A proline in a surface loop of antimicrobial peptide 1-like, from Cryptomeria japonica, lies at the centre of this binding site. Its ring offers a small nonpolar surface, with a tryptophan next to it and polar backbone groups close by. Every structure and every verdict on binding here is computed, not measured.

The target sequence is: MKKTNALKYIGVLLVWLLFLKPSVGSHFTVWSGPGCNTQAFRYSDCGCSNFSFQAGYEFVYEGQSAFVYSAPSCQGTADAQFDNSASGCTGIPWSSVFIQCS

The starting design, a helical minibinder of 65 residues, is: QHQQHQQQLEQEEKQDNKQYFKTIQQLDKEQKAAKSKKERAAIKRQQEEEWRQYKERKEARKQQQ

Predicted structure:
């Protein structure tokens, strides 16, 4: 019979708690077709991303704002700023998003 | 002249994008407030028509570049 060492479990718990911490930040999802029920692409990295789809969106606010741009690569001035969660299941006019992490 | 024309087209598109999004957001509010399936379906069809018209305007501006 193997005895479990309480110090081993404390170490494993600490590592497991680090993995349990949700990697949650603001994220922007876009869909390939209308209705928010088709192929999706989710952007959660800080900085600029070009949209793969434009037939719907969902922004989930988890502390970081997002800016959306008519042009790709976040060029020019933003068309809109999201400081709260929002969604729409019809076409969007934007080509890129900037998630501001700082 | 060319730079002035491109700047005008860019401003027209940005204004169109802002107005289009505002229109879609208003229709979303109306759809969520609608009491019947028939009204909600009509609003969804209107949103689809607004998107179709937006794509047509965007394509027309692209042909002017």
């Amino acid at each position: 019979m193997k005895k479990t060492n309480a110090l081993k479990y404390i170490g494993v718990l600490l590592v497991w708690l680090l993995f349990l911490k949700p990697s949650v930040g603001s994220h922007f999802t876009v869909w390939s077709g209308p209705g928010c029920n088709t192929q999706a692409f989710r952007y959660s990295d800080c900085g600029c991303s070009n949209f793969s789809f434009q037939a719907g969106y969902e922004f989930v606010y988890e502390g970081q704002s997002a800016f959306v741009y008519s042009a790709p690569s976040c060029q020019g001035t933003a068309d809109a700023q999201f400081d709260n969660s929002a969604s729409g299941c019809t076409g969007i006019p934007w080509s890129s998003v900037f998630i501001q992490c700082s | 002249q060319h730079q002035q024309h491109q700047q005008q087209l860019e401003q027209e598109e940005k204004q169109d994008n802002k107005q289009y999004f505002k229109t879609i957001q208003q229709l979303d509010k109306e759809q969520k407030a609608a009491k019947s399936k028939k009204e909600r379906a009509a609003i969804k069809r209107q949103q689809e028509e607004e998107w179709r018209q937006y794509k047509e305007r965007k394509e027309a501006r692209k042909q002017q570049q």

The proline is target P93, and binder N17, Y20 and Y54 all rest against it. Along the binder's first helix, K14 and K18 meet target D79, N17 hydrogen-bonds to target S70, Y20 bonds to the backbone of target G91, and F21 lies against an aromatic patch. On the second helix, Q47 touches target T90, and W51 covers target G91 and I92. Each mutant is made from, and compared with, the best design so far, called the current lead.

The mutant N17H ranks far lower than the starting design. The binder's asparagine hydrogen-bonds to target S70 while lying against P93, but with histidine the binder has no reliable placement. A rigid ring may be unable to satisfy both partners in the space that suits a short amide.

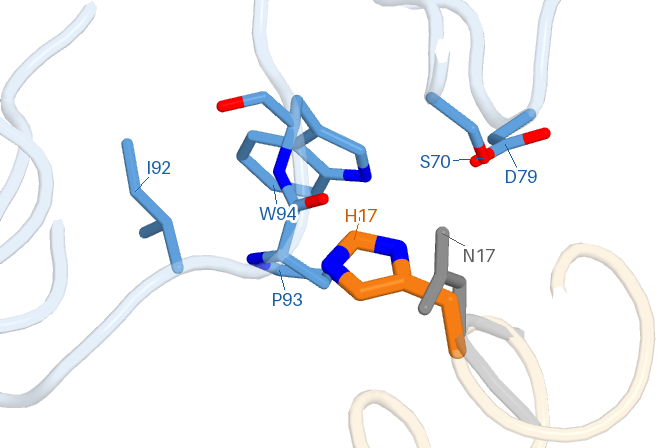
N17H overlaid on the earlier pose, with the old side chain in gray, the new one in orange, and target S70, D79, I92, P93 and W94 in blue. The close-ups each come from a single predicted structure, whose polar contacts are dashed; the text counts only contacts that most of the models share.

D28N, further along the first helix, is expected to reduce affinity. The aspartate only grazes target S87 and G88, whereas the asparagine hydrogen-bonds to the S87 backbone, and binder K14 gains packing against target T77. These added contacts do not explain the decline; the lost negative charge may matter.

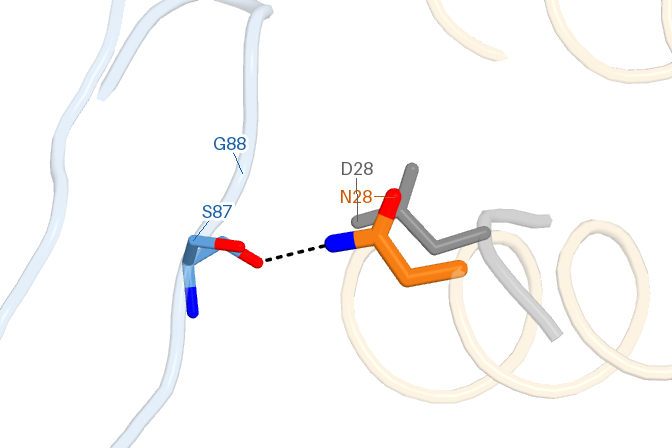
D28N beside target S87 and G88.

With N17K+D28E, predicted affinity falls sharply. No dependable complex emerges to preserve the contacts of N17 with target S70 and P93. The substitution at 28 keeps its charge, while that at 17 replaces a compact amide with a long cation, making it the likelier cause, although the two are not separated.

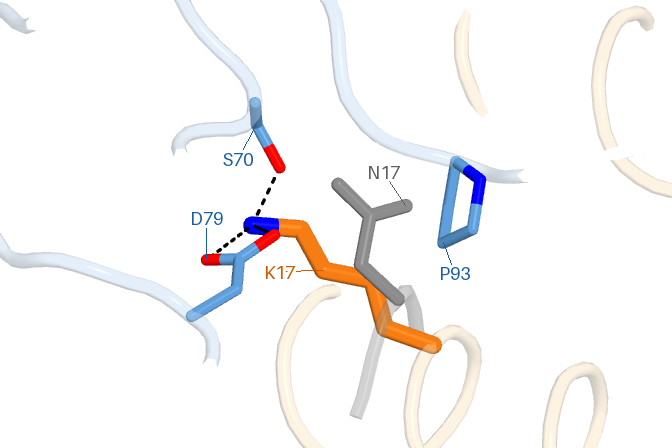
N17K with target S70, D79 and P93.

F21N ranks far below the current lead. The phenylalanine, on the first helix, lies against target Y57, F82 and W94, and the mutant cannot be placed with any certainty. A small polar amide is presumably a poor partner for these aromatic side chains, since it offers little nonpolar surface and is costly to remove from water.

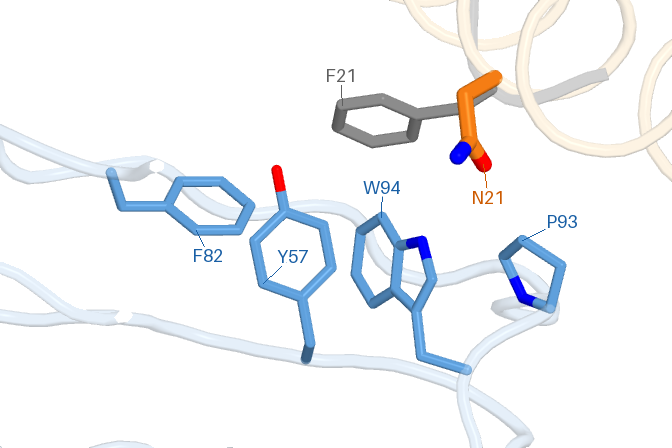
F21N overlaid on the earlier pose, near target Y57, F82, P93 and W94.

A large loss of affinity is predicted for Y20L+F21M. It removes the neighbouring rings that meet target G91 and P93 on one side and the aromatic patch on the other, and the binding geometry becomes uncertain. Both replacements are hydrophobic, so nonpolar character alone appears insufficient across this pair of positions.

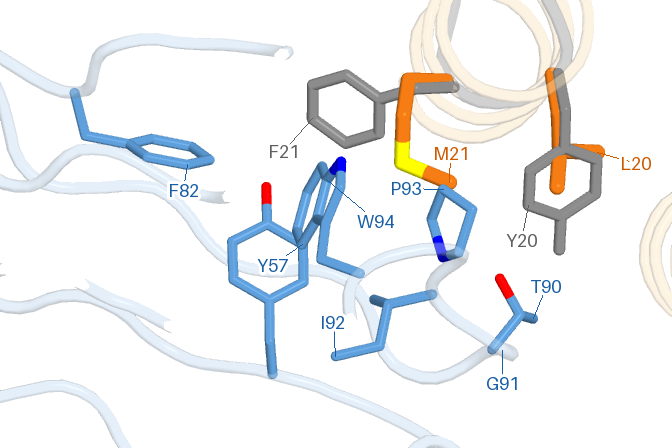
Y20L+F21M overlaid on the earlier pose, with target Y57, F82 and the loop from T90 to W94.

D28R ranks much lower than the current lead. Where the aspartate hardly reaches the target, arginine lies against target S87 and hydrogen-bonds to its backbone, so again the contacts do not account for the result. The order at this position runs from acidic through neutral to basic, which suggests a preference for negative charge.

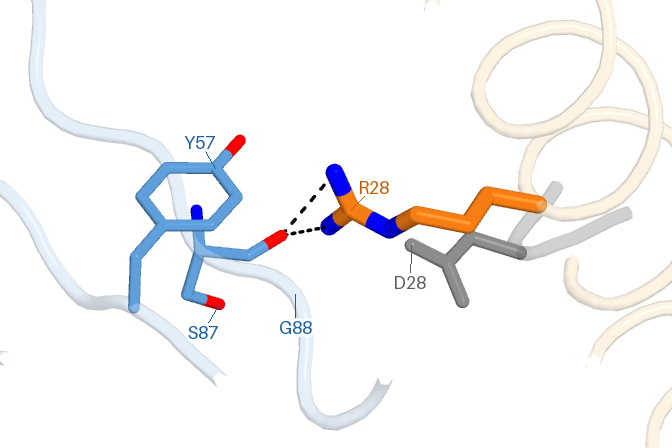
D28R near target Y57, S87 and G88.

K14F+Y20F is expected to reduce affinity greatly. Binder K14 makes a salt bridge with target D79 and hydrogen-bonds to the side chain and backbone of T77, while binder Y20 bonds to the backbone of target G91. Phenylalanine side chains can supply none of these polar links. The mutant has no trustworthy binding mode, and either substitution could be responsible.

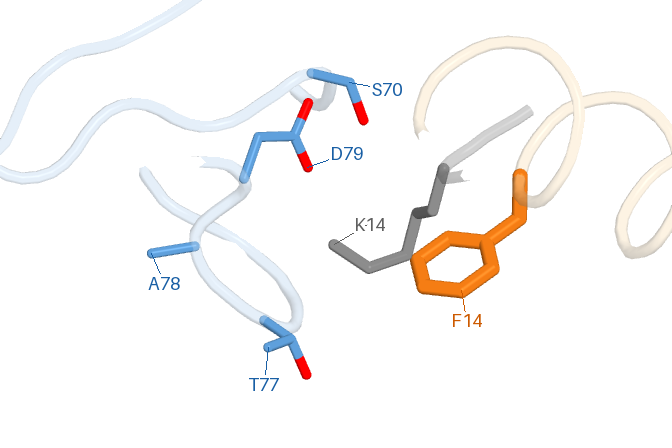
K14F with target S70, T77, A78 and D79.

The pair K14E+Y54E, which alters both helices, also ranks far lower. Its position on the target is unresolved. In the earlier geometry, one glutamate would face target D79 in place of a salt bridge, and the other would replace a ring resting on target P93. Charge repulsion and lost nonpolar contact are both plausible penalties.

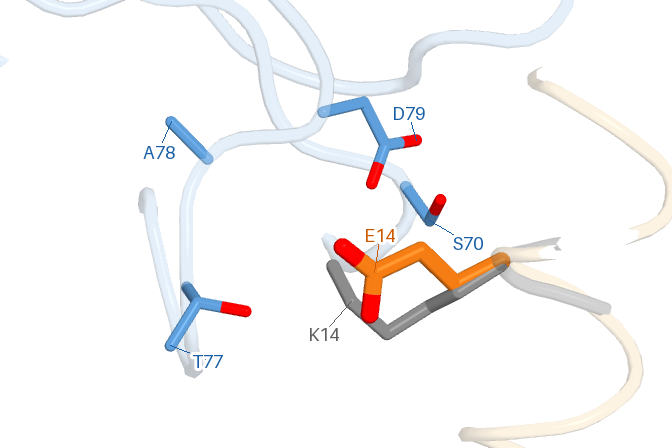
K14E overlaid on the earlier pose, beside target S70, T77, A78 and D79.

Y20L alone lowers predicted affinity steeply. Leucine still touches target P93 but gives up both the packing and the hydrogen bond at G91. Elsewhere, binder I24, D28 and Q47 gain interactions with target I92, G88 and T90, while binder N17, K18 and F21 lose theirs with target S70, D79 and Y57, respectively. The tyrosine thus seems to set how the whole helix sits. Its removal could also be enough to explain Y20L+F21M.

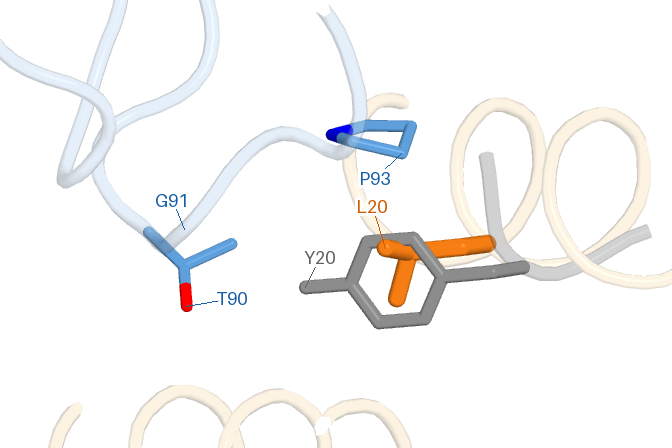
Y20L against target T90, G91 and P93.

N17F+Y54P falls far below the current lead in rank. Both original residues touch target P93, and without them no convincing complex is modelled. Phenylalanine cannot reproduce the hydrogen bond to target S70, and proline, which lacks a backbone NH, may distort the second helix. Their separate effects are unknown.

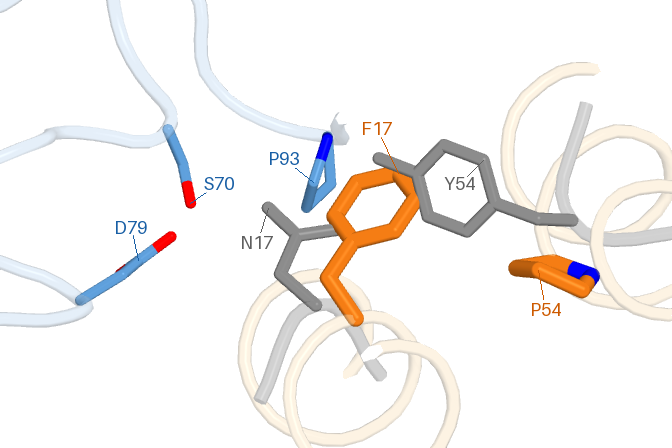
N17F+Y54P overlaid on the earlier pose, with target S70, D79 and P93.

For K14R+Y20W, the expectation is much weaker binding. The substitutions conserve a positive charge and an aromatic ring, yet the arrangement against target T77, D79 and G91 is no longer reliably recovered. Both new side chains are larger and present their hydrogen-bond donors differently, so either might spoil the fit.

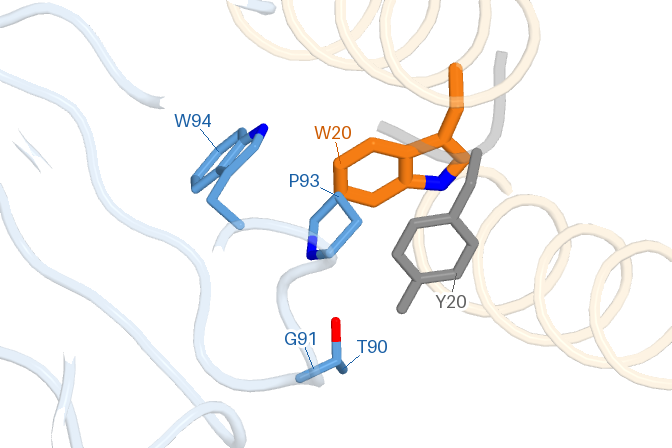
Y20W near target T90, G91, P93 and W94.

Y20F by itself is expected to reduce affinity by a wide margin. The ring still lies over target G91 and P93, and the only contact lost is the hydrogen bond to the G91 backbone. Because the two side chains differ by just a hydroxyl, this is strong evidence that the bond matters. Glycine has no side chain to shield its backbone, which makes it an accessible partner for such a group.

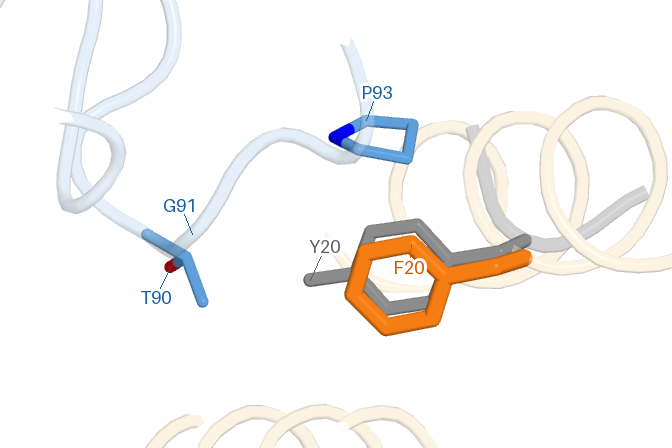
Y20F against target T90, G91 and P93.

K14M+Y54M ranks higher than the starting design and becomes the current lead. M14 trades the lysine's salt bridge and hydrogen bonds for packing against target T77, and M54 maintains contact with target P93. On the second helix, W51 leaves target I92 and gains P34 and A55, while binder K58 forms a hydrogen bond to the P93 backbone. The flexible methionines may let the helices settle more favourably, but neither can be credited alone. The salt bridge is evidently dispensable in this combination.

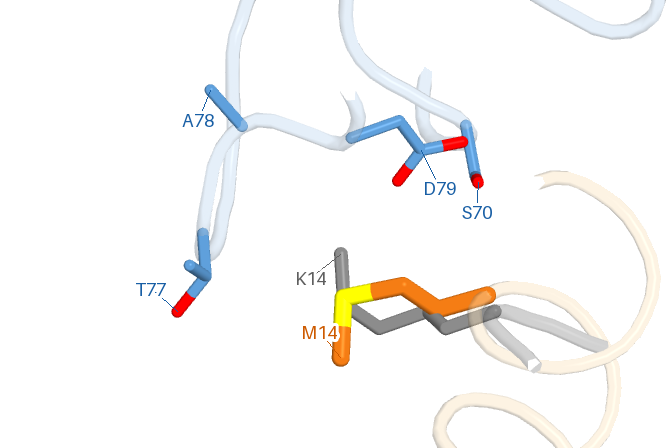
K14M with target S70, T77, A78 and D79.

On this new background, F21Y is predicted to reduce affinity. Tyrosine keeps the contacts with target Y57 and W94 and adds a hydrogen bond to Y57, but it no longer touches F82. Taken with F21N, this suggests that the patch prefers a wholly nonpolar partner, and that the new bond does not repay the cost of accommodating a hydroxyl.

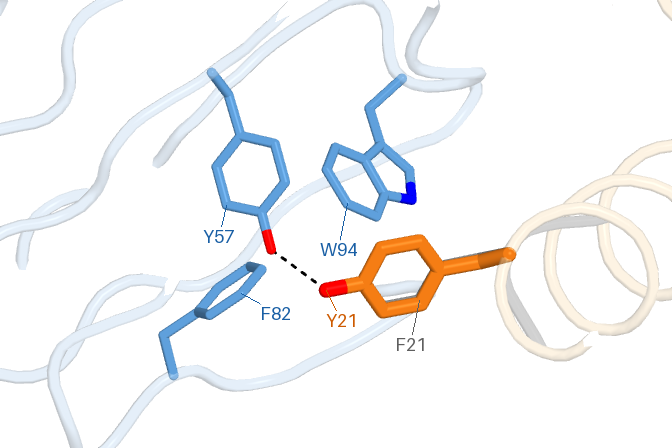
F21Y among target Y57, F82 and W94.

M14F ranks lower than the current lead. Methionine touches target T77, whereas phenylalanine reaches both T77 and D79, and binder K18 loses its own contact with D79. A rigid nonpolar ring is probably a poorer neighbour for that carboxylate than the lysine it appears to displace.

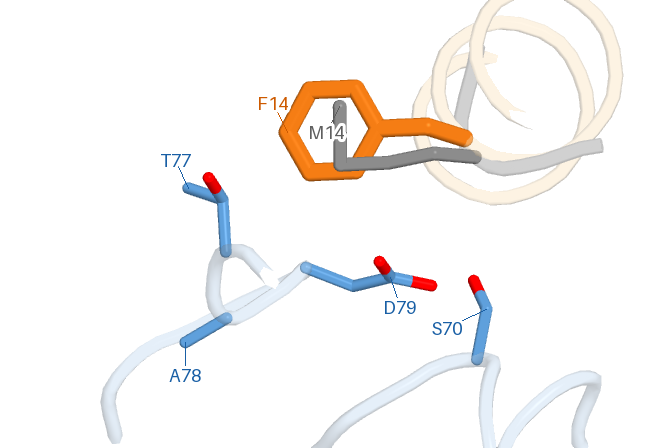
M14F with target S70, T77, A78 and D79.

A marked drop in predicted affinity follows N17Q. In the current lead, N17 hydrogen-bonds to target S70 and the P93 backbone while also nestling against the proline. Glutamine carries the same amide one methylene further out, yet leaves the binder without a well-defined placement. As every replacement tried here is larger than asparagine, a tight limit on size is a reasonable inference.

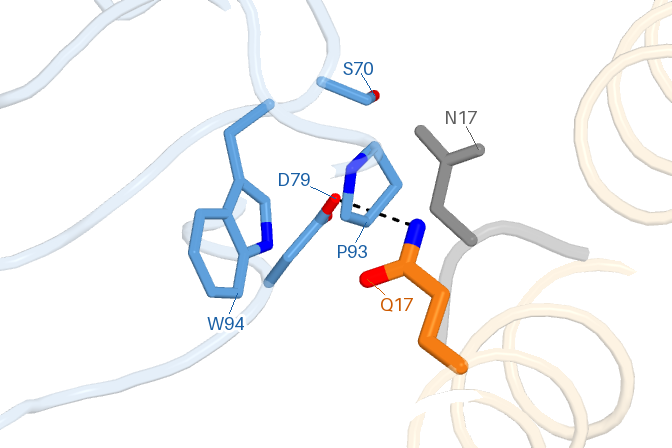
N17Q near target S70, D79, P93 and W94.

Y20R+K58A ranks far lower. It removes the tyrosine that bonds to the backbone of target G91 and the lysine that bonds to the backbone of target P93, both of which also lean on the proline. No reliable complex results. The earlier substitutions at 20 suggest that losing the tyrosine would suffice, so the worth of K58 remains open.

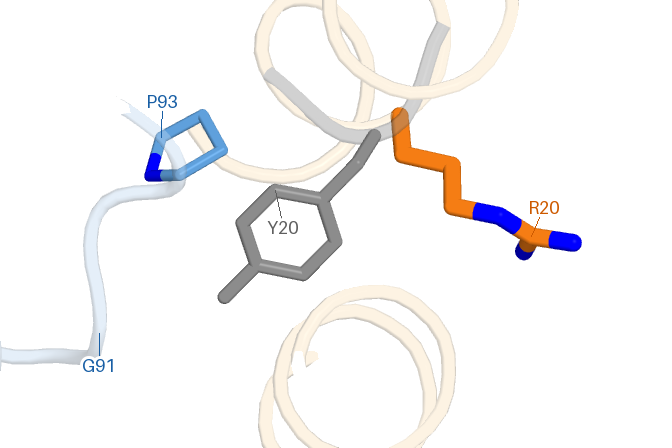
Y20R overlaid on the earlier pose, beside target G91 and P93.

F21I is expected to enhance affinity, and this mutant takes over as the current lead. Isoleucine gives up target Y57 and F82, keeps W94 and gains P93. Binder E13 now touches and hydrogen-bonds to target S70. Binder N17 gains packing against target D79 but loses its bond to the P93 backbone, and binder K18 draws away from D79. A compact, branched hydrocarbon may seat the helix better against the loop, without the polarity that asparagine or tyrosine brings.

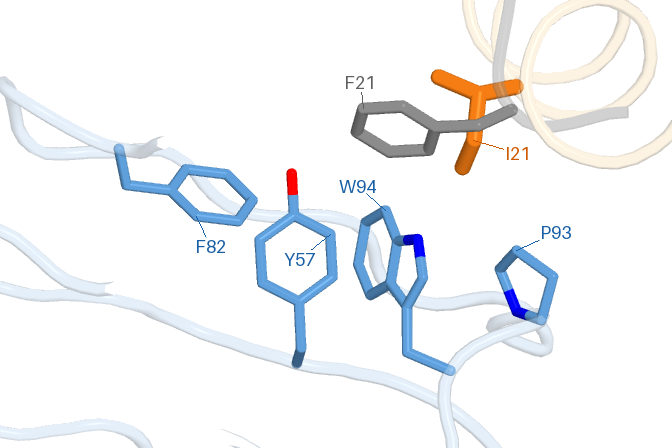
F21I among target Y57, F82, P93 and W94.

With E13H+K18S, the design ranks far lower, and the current lead stands. Histidine merely brushes target S70, where glutamate makes a hydrogen bond, and serine has no lasting contact, where lysine lightly touches target D79. The lost bond is the more visible change, but removing a positive charge near D79 may also contribute.

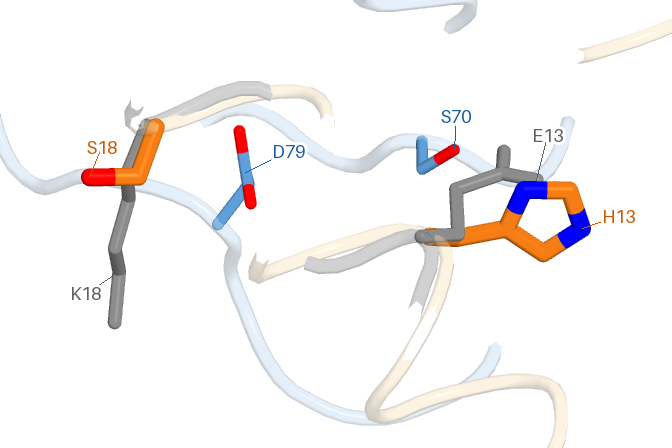
E13H+K18S beside target S70 and D79.

The best design overall carries K14M+F21I+Y54M and ranks far higher than the starting design, with a confidently predicted interface. Its sequence is: QHQQHQQQLEQEEMQDNKQYIKTIQQLDKEQKAAKSKKERAAIKRQQEEEWRQMKERKEARKQQQ

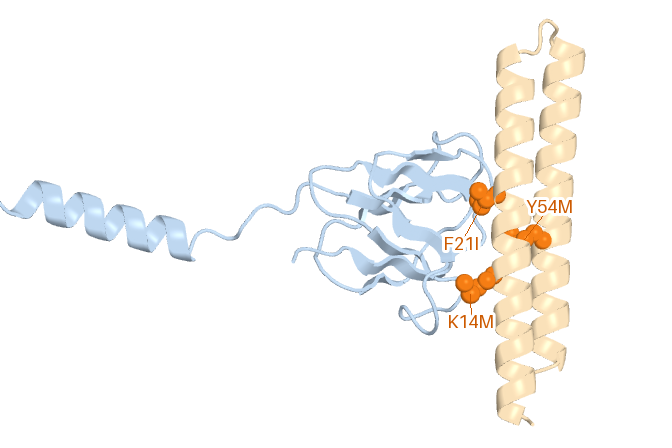
The whole final complex, with the target in pale blue, the binder in pale orange, and the side chains that differ from the start as orange spheres.

The predictions favour a binder that surrounds target P93 from both helices and hydrogen-bonds to the groups around it. The clearest requirements are on the first helix. Position 20 calls for tyrosine, whose ring covers target G91 and P93 while its hydroxyl reaches the G91 backbone. Position 17 calls for asparagine, which in the final design lies against the proline and bonds to target S70 and D79. Position 21 does best with a nonpolar side chain, and isoleucine against target P93 and W94 is preferred to phenylalanine.

Around this core, methionines at binder positions 14 and 54 are favoured as a pair, touching target T77 and P93. Binder E13 bonds to target S70, and binder K58 to both S70 and the P93 backbone, though neither is tested alone. Binder E10 bonds to the backbone of target T77, binder I24 meets target T90, and binder W51 covers target P34, A55 and G91, all untested by substitution. At the edge of the site, binder position 28 fares better as aspartate than as asparagine or arginine.

The same predictions argue against enlarging position 17, removing the hydroxyl at 20, placing a polar group at 21, exchanging methionine for phenylalanine at 14, or making 28 basic. They also caution against valuing hydrogen bonds for their own sake: new ones at 21 and 28 accompany lower predicted affinity, whereas the bond from Y20 to the target backbone is one to preserve.